# Fitting an antibody Fv to a Cro/CI family regulator

A binder for this site must cover exposed aromatic and aliphatic side chains while satisfying the polar groups between them. The target is a Cro/CI family transcriptional regulator from Comamonadaceae, possibly a single domain of it. All structures are modelled, and all binding effects are predicted from them rather than measured.

Target: MKKQDAIDRAGSSAALARILGIAPAAISQWGEQVPSARVWQLQVLKPEWFSQRKPSIVAPDEISRASGSELSHEVSPCR

Starting Fv: VH: QVQLVQSGAEVKKPGSSVKVSCKASGGTFRSYAISWVRQAPGQGLEWMGSIIPIYDVPNYAQKFQGRVTITADESTSTAYMELSSLRSEDTAVYYCARLETGAFQHWGQGTLVTVSS VL: DIQMTQSPSSVSASVGDRVTITCRASQGVGKFLNWYQQKPGKAPKLLIYAASTLQSGVPSRFSGSGSGTDFTLTISSLQPEDFATYYCQQILLLPTFGQGTKVEIK

In silico complex, binder last:
Amino acid sequence: MKKQDAIDRAGSSAALARILGIAPAAISQWGEQVPSARVWQLQVLKPEWFSQRKPSIVAPDEISRASGSELSHEVSPCR
Amino acid sequence: QVQLVQSGAEVKKPGSSVKVSCKASGGTFRSYAISWVRQAPGQGLEWMGSIIPIYDVPNYAQKFQGRVTITADESTSTAYMELSSLRSEDTAVYYCARLETGAFQHWGQGTLVTVSS
Amino acid sequence: DIQMTQSPSSVSASVGDRVTITCRASQGVGKFLNWYQQKPGKAPKLLIYAASTLQSGVPSRFSGSGSGTDFTLTISSLQPEDFATYYCQQILLLPTFGQGTKVEIK
Repeated sequence: MKKQDAIDRAGSSAALARILGIAPAAISQWGEQVPSARVWQLQVLKPEWFSQRKPSIVAPDEISRASGSELSHEVSPCR
Repeated sequence: QVQLVQSGAEVKKPGSSVKVSCKASGGTFRSYAISWVRQAPGQGLEWMGSIIPIYDVPNYAQKFQGRVTITADESTSTAYMELSSLRSEDTAVYYCARLETGAFQHWGQGTLVTVSS
Repeated sequence: DIQMTQSPSSVSASVGDRVTITCRASQGVGKFLNWYQQKPGKAPKLLIYAASTLQSGVPSRFSGSGSGTDFTLTISSLQPEDFATYYCQQILLLPTFGQGTKVEIK
């Protein structure tokens, strides 16, 4: 599962962080993929996301990617 | 109606590998995580790992990391669990279970794997 | 990993008794806590999911409560078919089970 696809389904990085119960900074530290344990957590929290893979609408393009907003305290994945 | 049917019992020697199958019928195979849970004689339930078929994403319990491989074949609606470097303490009943509505709602009948010299 | 600790490990009870089983998580799991019943030689059967929601076909004498770290399964009036082993399971993160509680005839 691509990180950007999960962000798009949640509506924002902040919304995805709220769904998973983690700090937004933890999401910014991920690579291009959602970590496998977080994919499991999403299967539990958002089972409707798994009925169909989200198709790519635009070619993979990182040019417009926002940067410089990742300075938040890291929080444990579980509270 | 969802049904999970597992492969038959196996007797294995220490140091070998075992591969157990779990064929799902009813419902959409690719959309639901399949987990593997084992139970040694007289012991509790132990989650081993899972796979989410639509993303081909496995997860493994730390205890089994490096010895277990879980795969899924969408064309046959079948999940597999392979456990390598078998020891006598791996003697157990191995269950597959399907995650649905936040719980393991459907279970296979179990597969007894006996590891003995 | 989230550790799940059940109490008691076993209980000896009579038909008609009220039986209470507790489950504690090493960290908060919200309401993502399930209860299973298992009889010898059988696969586990889901009783309760989301801490307190009764699975279809499960008798109303079973109830679950709690959230966060502390959870309870209650059998209000024990029946002969309820002699079994009971497991809690958190599912918020990678699943873990409690060690089980065996309910036996006194």

Numbering is sequential along each chain. Binder residues are marked heavy or light, and unmarked residues belong to the target. Initially, both chains surround the helical Trp40, with heavy CDR2 reaching Ser36 and Phe50 and light CDR1 covering Val44 and Leu45.

## Trial 1

The mutations are heavy Ser35→Asn + heavy Ile52→Met + heavy Tyr55→Ile + light Leu93→Gly. Heavy Ser35 grazes Trp40, heavy Ile52 touches Val39, Gln43 and Phe50, and heavy Tyr55 meets Met1 and Phe50. Light Leu93 hydrogen-bonds to Trp40 through its backbone.

According to the structural model, binding is essentially unaffected, so the starting Fv remains the working design. Heavy Ile55 takes over Val39 from heavy position 52, and light Gly93 keeps the backbone bond. Heavy Asn35 meets Trp40 as heavy Ala33 and heavy Ser50 leave it, suggesting an even trade.

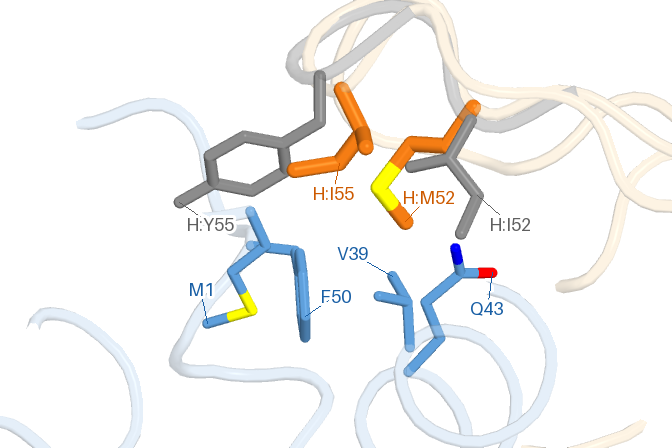
Heavy Tyr55→Ile and heavy Ile52→Met near Met1, Val39, Gln43 and Phe50, with old side chains gray, new ones orange and target residues blue. Only one of the repeated predictions is pictured each time, with dashes for its possible hydrogen bonds; some don't hold up in repeat predictions, and the text doesn't count them.

## Trial 2

Next come heavy Ser31→Arg + heavy Tyr32→Ile + heavy Tyr55→Glu + light Leu94→Phe. Heavy Ser31 hydrogen-bonds to Gln43 and the Phe50 backbone, heavy Tyr32 brushes Gln43, and heavy Tyr55 covers Met1 and Phe50. Light Leu94 rests on Ala37 and Trp40.

I read the prediction as a large loss for binding. The binder shifts, heavy Arg31 forms neither hydrogen bond, and heavy Glu55 has no lasting partner. A carboxylate probably suits that hydrophobic patch poorly.

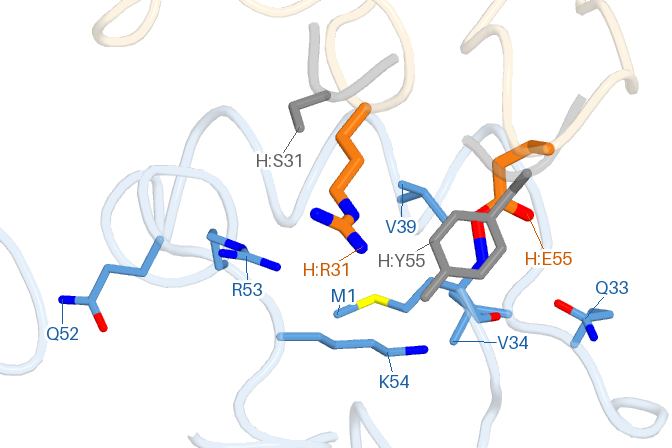
Heavy Tyr55→Glu and heavy Ser31→Arg with Met1, Val39, Gln52 and Arg53.

## Trial 3

Light Phe32→Ile + light Leu94→Met replaces a ring over Val44 and Leu45 and a leucine against Ala37 and Trp40.

The predicted interaction suffers badly. Light Ile32 reaches only Leu45, light Met94 disengages, and heavy Asn59 loses its hydrogen bonds to Ser36. Shape seems to matter here beyond hydrophobicity.

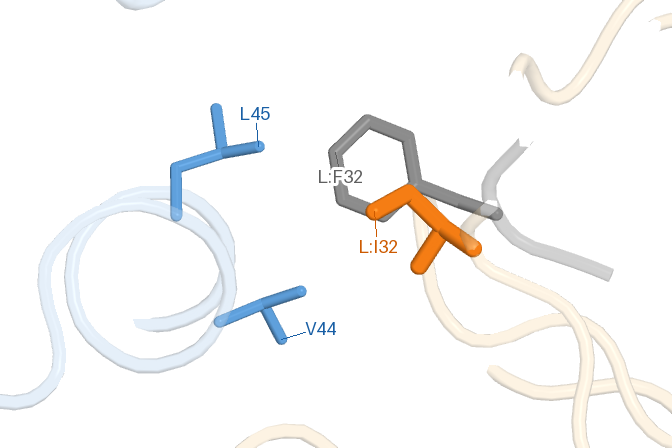
Light Phe32→Ile beside Val44 and Leu45.

## Trial 4

Heavy Ser31→Phe + light Pro95→Trp changes the serine bonded to Gln43 and Phe50 and a proline lying against Trp40.

Compared with the working design, computed binding is far worse. No reliable pose emerges, so crowding by the large rings is only a guess.

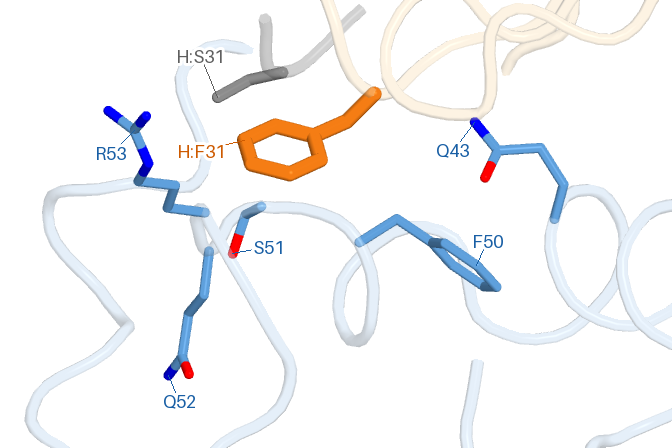
Heavy Ser31→Phe near Gln43, Phe50 and Gln52.

## Trial 5

In heavy Ile54→Ala + light Ile91→Phe, the heavy isoleucine touches Phe50. The light one contacts Trp40 and Val44 and makes a backbone hydrogen bond to Trp40.

The binder is now predicted to bind much less readily. Its placement is uncertain, leaving lost Phe50 cover and excess bulk near Trp40 as possible causes.

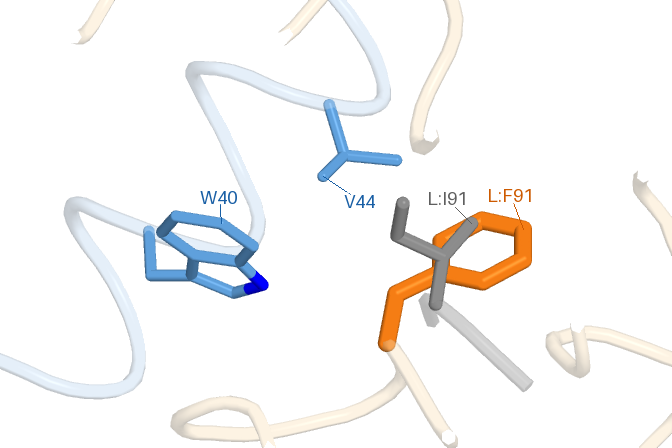
Light Ile91→Phe beside Trp40 and Val44.

## Trial 6

Heavy Phe104→Tyr + light Leu94→Asn alters two Trp40 neighbours, the leucine also touching Ala37.

In the model, binding decreases sharply. Heavy Tyr104 stays on Trp40, but light Asn94 only skims its partners, and heavy Asn59 loses its bonds to the target backbone. A short amide likely covers this nonpolar surface poorly.

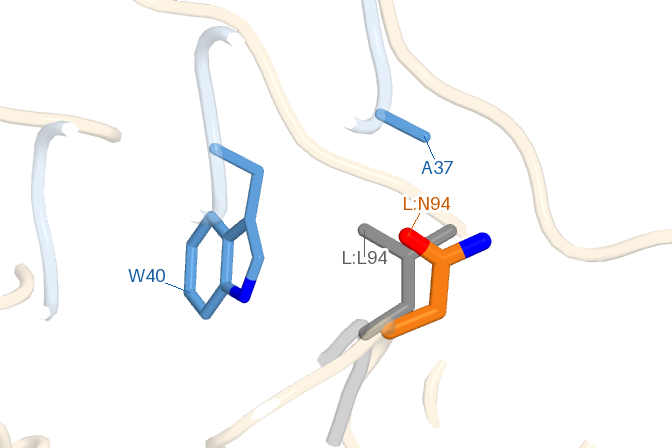
Light Leu94→Asn beside Ala37 and Trp40.

## Trial 7

This trial combines heavy Arg30→Phe + heavy Ser50→Trp + light Phe32→Tyr + light Leu94→His. Heavy Arg30 grazes Gln52, heavy Ser50 and light Leu94 adjoin Trp40, and light Phe32 covers Val44 and Leu45.

As I see the prediction, this is a major loss. There is no dependable pose to explain it, though an indole may not fit at heavy position 50.

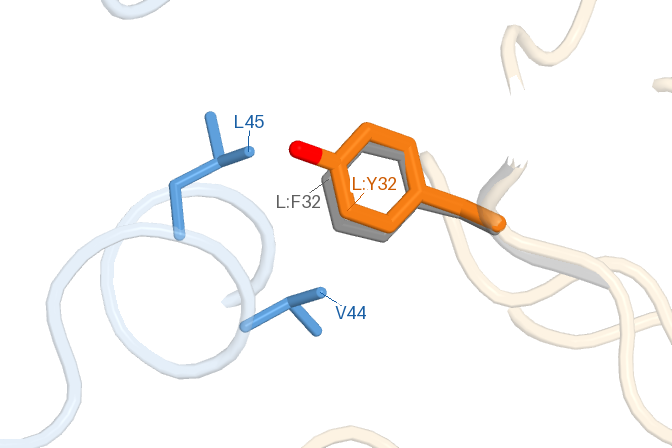
Light Phe32→Tyr with Val44 and Leu45.

## Trial 8

The set is heavy Ile52→Asn + heavy Glu100→Val + heavy Thr101→Arg + light Phe32→Tyr. Heavy Ile52 spans Val39, Gln43 and Phe50, and light Phe32 meets Val44 and Leu45. The other two make no stable contact.

The modelled interaction suffers. Light Tyr32 keeps both partners, but heavy Asn52 keeps only Gln43. The binder moves and heavy Ser31 loses both hydrogen bonds, which may account for the decline.

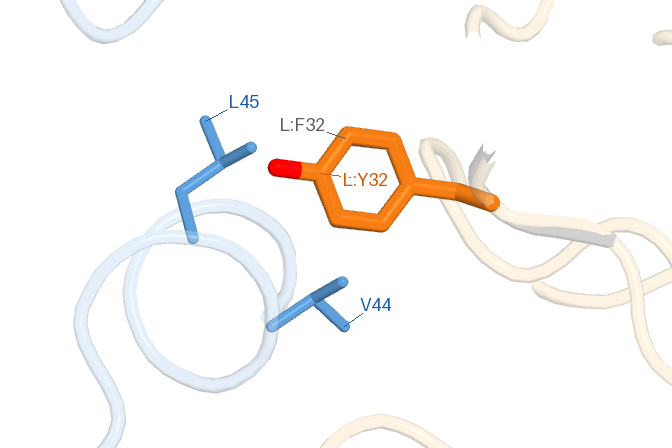
Light Phe32→Tyr against Val44 and Leu45.

## Trial 9

Here the mutations are heavy Tyr55→Phe + light Gln27→Ala + light Gly28→Glu + light Ile91→Glu. Heavy Tyr55 touches Met1 and Phe50, light Ile91 touches Trp40 and Val44, and the others have no regular partner.

Predicted binding is judged far worse than the working design's. Without a trustworthy pose, I can only suspect the cost of burying a charge at light position 91.

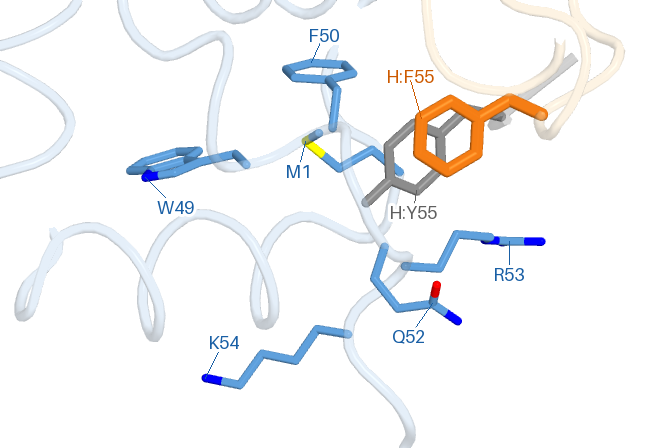
Heavy Tyr55→Phe near Met1, Trp49 and Phe50.

## Trial 10

This variant carries heavy Ile52→Thr + light Gly30→Ser + light Phe32→Tyr + light Ile91→Val. Heavy Ile52 contacts Val39, Gln43 and Phe50, while light Gly30 is unengaged. Light Phe32 and light Ile91 together cover Trp40, Val44 and Leu45.

The binder is expected to bind more readily, and this becomes the working design. Heavy Thr52 hydrogen-bonds to Gln43, heavy Tyr55 picks up Val39, and light Tyr32 and light Val91 preserve their predecessors' contacts. Adding a hydroxyl while staying compact and branched may help, although no mutation is isolated.

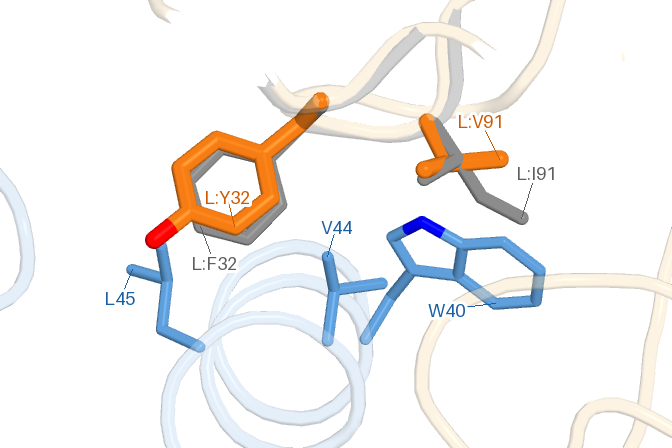
Light Ile91→Val and light Phe32→Tyr with Trp40, Val44 and Leu45.

## Trial 11

Next are heavy Thr28→Glu + heavy Thr52→Asn + heavy Asn59→Thr + heavy Leu99→Tyr. Heavy Thr28 has no steady partner, heavy Thr52 bonds to Gln43, and heavy Leu99 touches Trp40. Heavy Asn59 hydrogen-bonds to the Ser36 side chain and the Ser36 and Ala37 backbone.

According to the model, binding decreases. Heavy Asn52 still bonds to Gln43, but heavy Thr59 retains only the Ser36 backbone bond, and heavy Ser31 loses its bonds as the binder shifts. Heavy Tyr99 reaches Gln43, apparently without compensating for the thinner polar network.

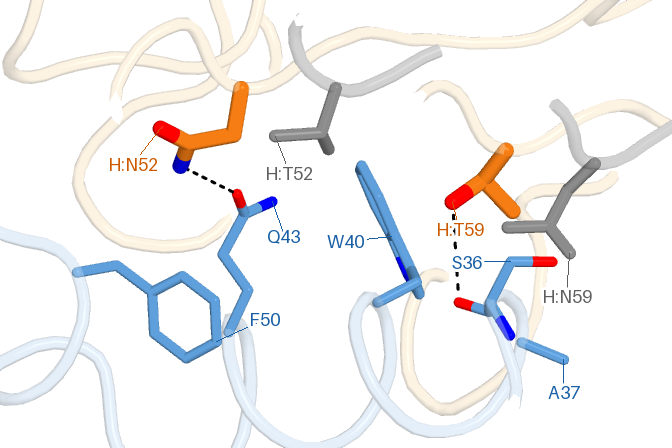
Heavy Asn59→Thr and heavy Thr52→Asn with Ser36, Ala37 and Gln43.

## Trial 12

Heavy Leu99→Glu + heavy Phe104→Asp + light Val91→Tyr + light Leu93→Glu replaces four residues that meet Trp40, the last through its backbone.

I take this as a severe predicted loss. No convincing pose forms, plausibly because carboxylates around an indole are costly to desolvate.

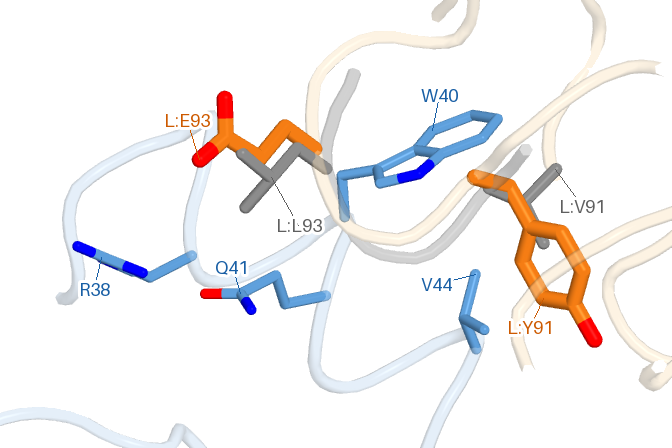
Light Val91→Tyr and light Leu93→Glu near Arg38, Trp40, Gln41 and Val44.

## Trial 13

Heavy Thr101→Lys + light Leu93→Phe changes a threonine that grazes Pro47 and the leucine whose backbone bonds to Trp40.

The predicted interaction benefits, and both mutations join the working design. Light Phe93 keeps the bond, heavy Lys101 finds no lasting partner, and light Leu92 now meets Leu45. The loop may sit better, but the contacts explain little.

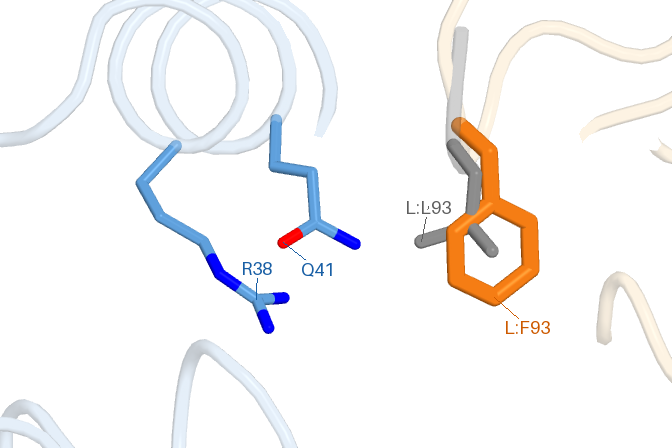
Light Leu93→Phe near Arg38 and Gln41.

## Trial 14

The combination is heavy Ser31→Glu + heavy Tyr55→His + light Phe93→Ile + light Pro95→Trp. Heavy Ser31 bonds to Gln43 and Phe50, heavy Tyr55 covers Met1, Val39 and Phe50, and both light residues engage Trp40.

Against the working design, computed binding is much worse, with no credible pose. As in trial 4, heavy position 31 and light position 95 both grow, so either could lack room.

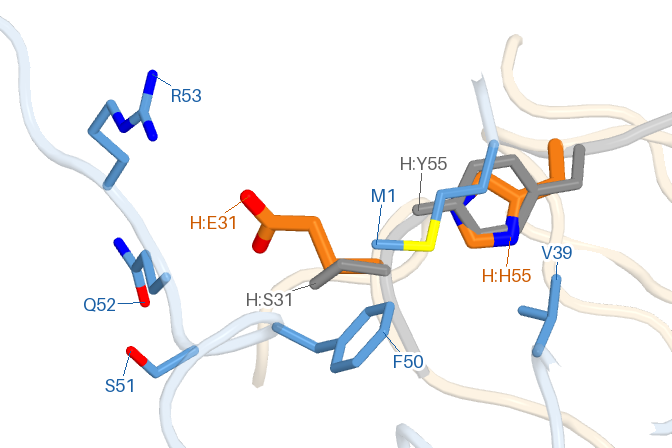
Heavy Tyr55→His and heavy Ser31→Glu near Met1, Val39 and Phe50.

## Trial 15

This trial makes heavy Tyr32→Leu + heavy Val57→Gln + heavy Gly102→Phe + light Phe93→Ile. Heavy Tyr32 skims Gln43 and Ser51, heavy Val57 rests on Ser36, and heavy Gly102 brushes Val44. Light Phe93 supplies a backbone bond to Trp40.

The binder is predicted to bind far less readily. Heavy Gln57 bonds to the Met1 and Val34 backbone, and heavy Phe102 reaches Val44 and Pro47. However, the pose moves and heavy Ala33 replaces heavy Ser31 as a Gln43 partner. The new contacts may come at the expense of overall fit.

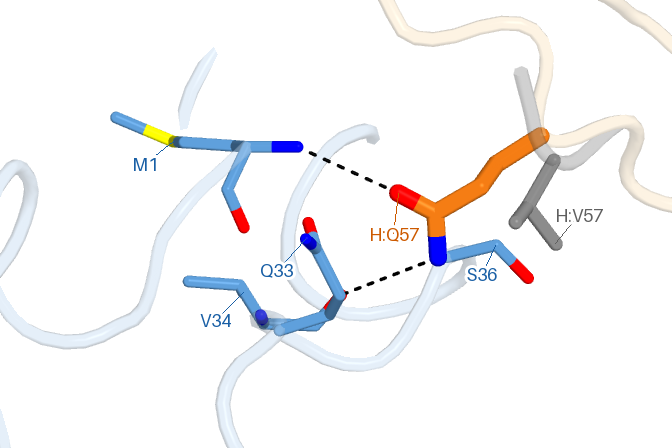
Heavy Val57→Gln near Met1, Val34 and Ser36.

## Trial 16

The mutations are heavy Arg30→Ile + heavy Tyr32→His + heavy Ile54→Phe + heavy Glu100→Ala. Heavy Tyr32 grazes Gln43 and Ser51, and the others lack steady contacts in the working design.

In the structural model, binding increases, and all four are kept. Heavy Phe54 lies against Phe50, Gln52 and Arg53. As the binder resettles, heavy Thr52 gains Val39 and Phe50, while heavy Tyr55 gives up Val39 and hydrogen-bonds to Asp5. The ring's reach along the target loop is a plausible contributor, though untested alone.

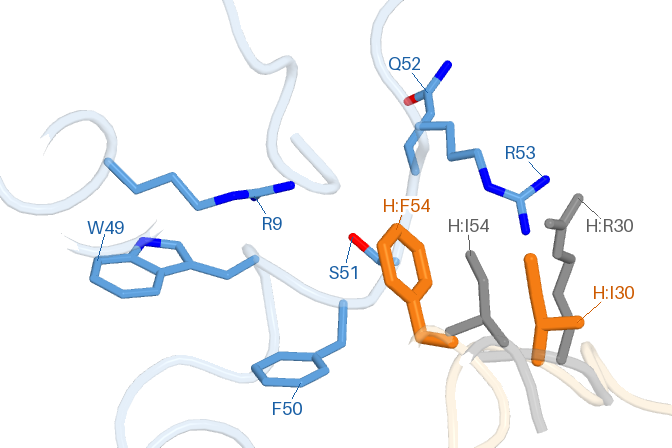
Heavy Ile54→Phe and heavy Arg30→Ile near Phe50, Gln52 and Arg53.

## What this target wants

The best design carries the mutations of trials 10, 13 and 16. It has a confidently modelled interface and is predicted to bind far better than the start.

Final Fv: VH: QVQLVQSGAEVKKPGSSVKVSCKASGGTFISHAISWVRQAPGQGLEWMGSITPFYDVPNYAQKFQGRVTITADESTSTAYMELSSLRSEDTAVYYCARLAKGAFQHWGQGTLVTVSS VL: DIQMTQSPSSVSASVGDRVTITCRASQGVSKYLNWYQQKPGKAPKLLIYAASTLQSGVPSRFSGSGSGTDFTLTISSLQPEDFATYYCQQVLFLPTFGQGTKVEIK

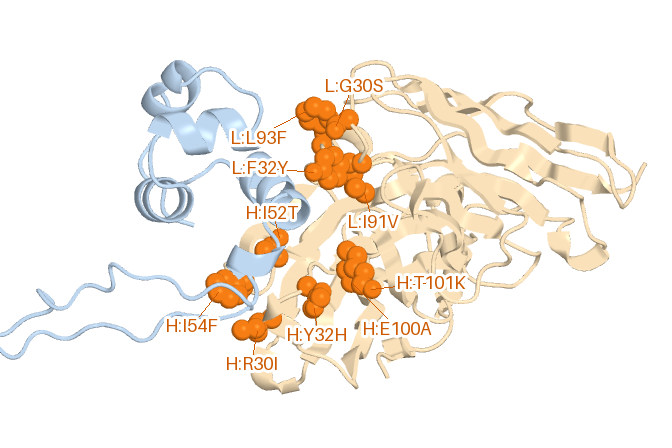
The final complex, with the target pale blue, the binder pale orange and side chains that differ from the start as orange spheres.

The predictions favor an uncharged pocket around Trp40: small heavy Ala33 and heavy Ser50, with nonpolar heavy Leu99, heavy Phe104, light Val91, light Leu94 and light Pro95. Light positions 91 and 93 add backbone hydrogen bonds. Aromatics suit the flanks, with light Tyr32 over Val44 and Leu45, and heavy Phe54 and heavy Tyr55 at Phe50. Compact polar residues complete the fit: heavy Ser31 at Gln43 and the Phe50 backbone, heavy Thr52 at Gln43, and heavy Asn59 at Ser36 and Ala37.

The predictions argue against carboxylates beside Trp40, large side chains at heavy position 31 or light positions 91 and 95, and replacing light Leu94. Every trial changes several residues together, so these preferences remain inferences.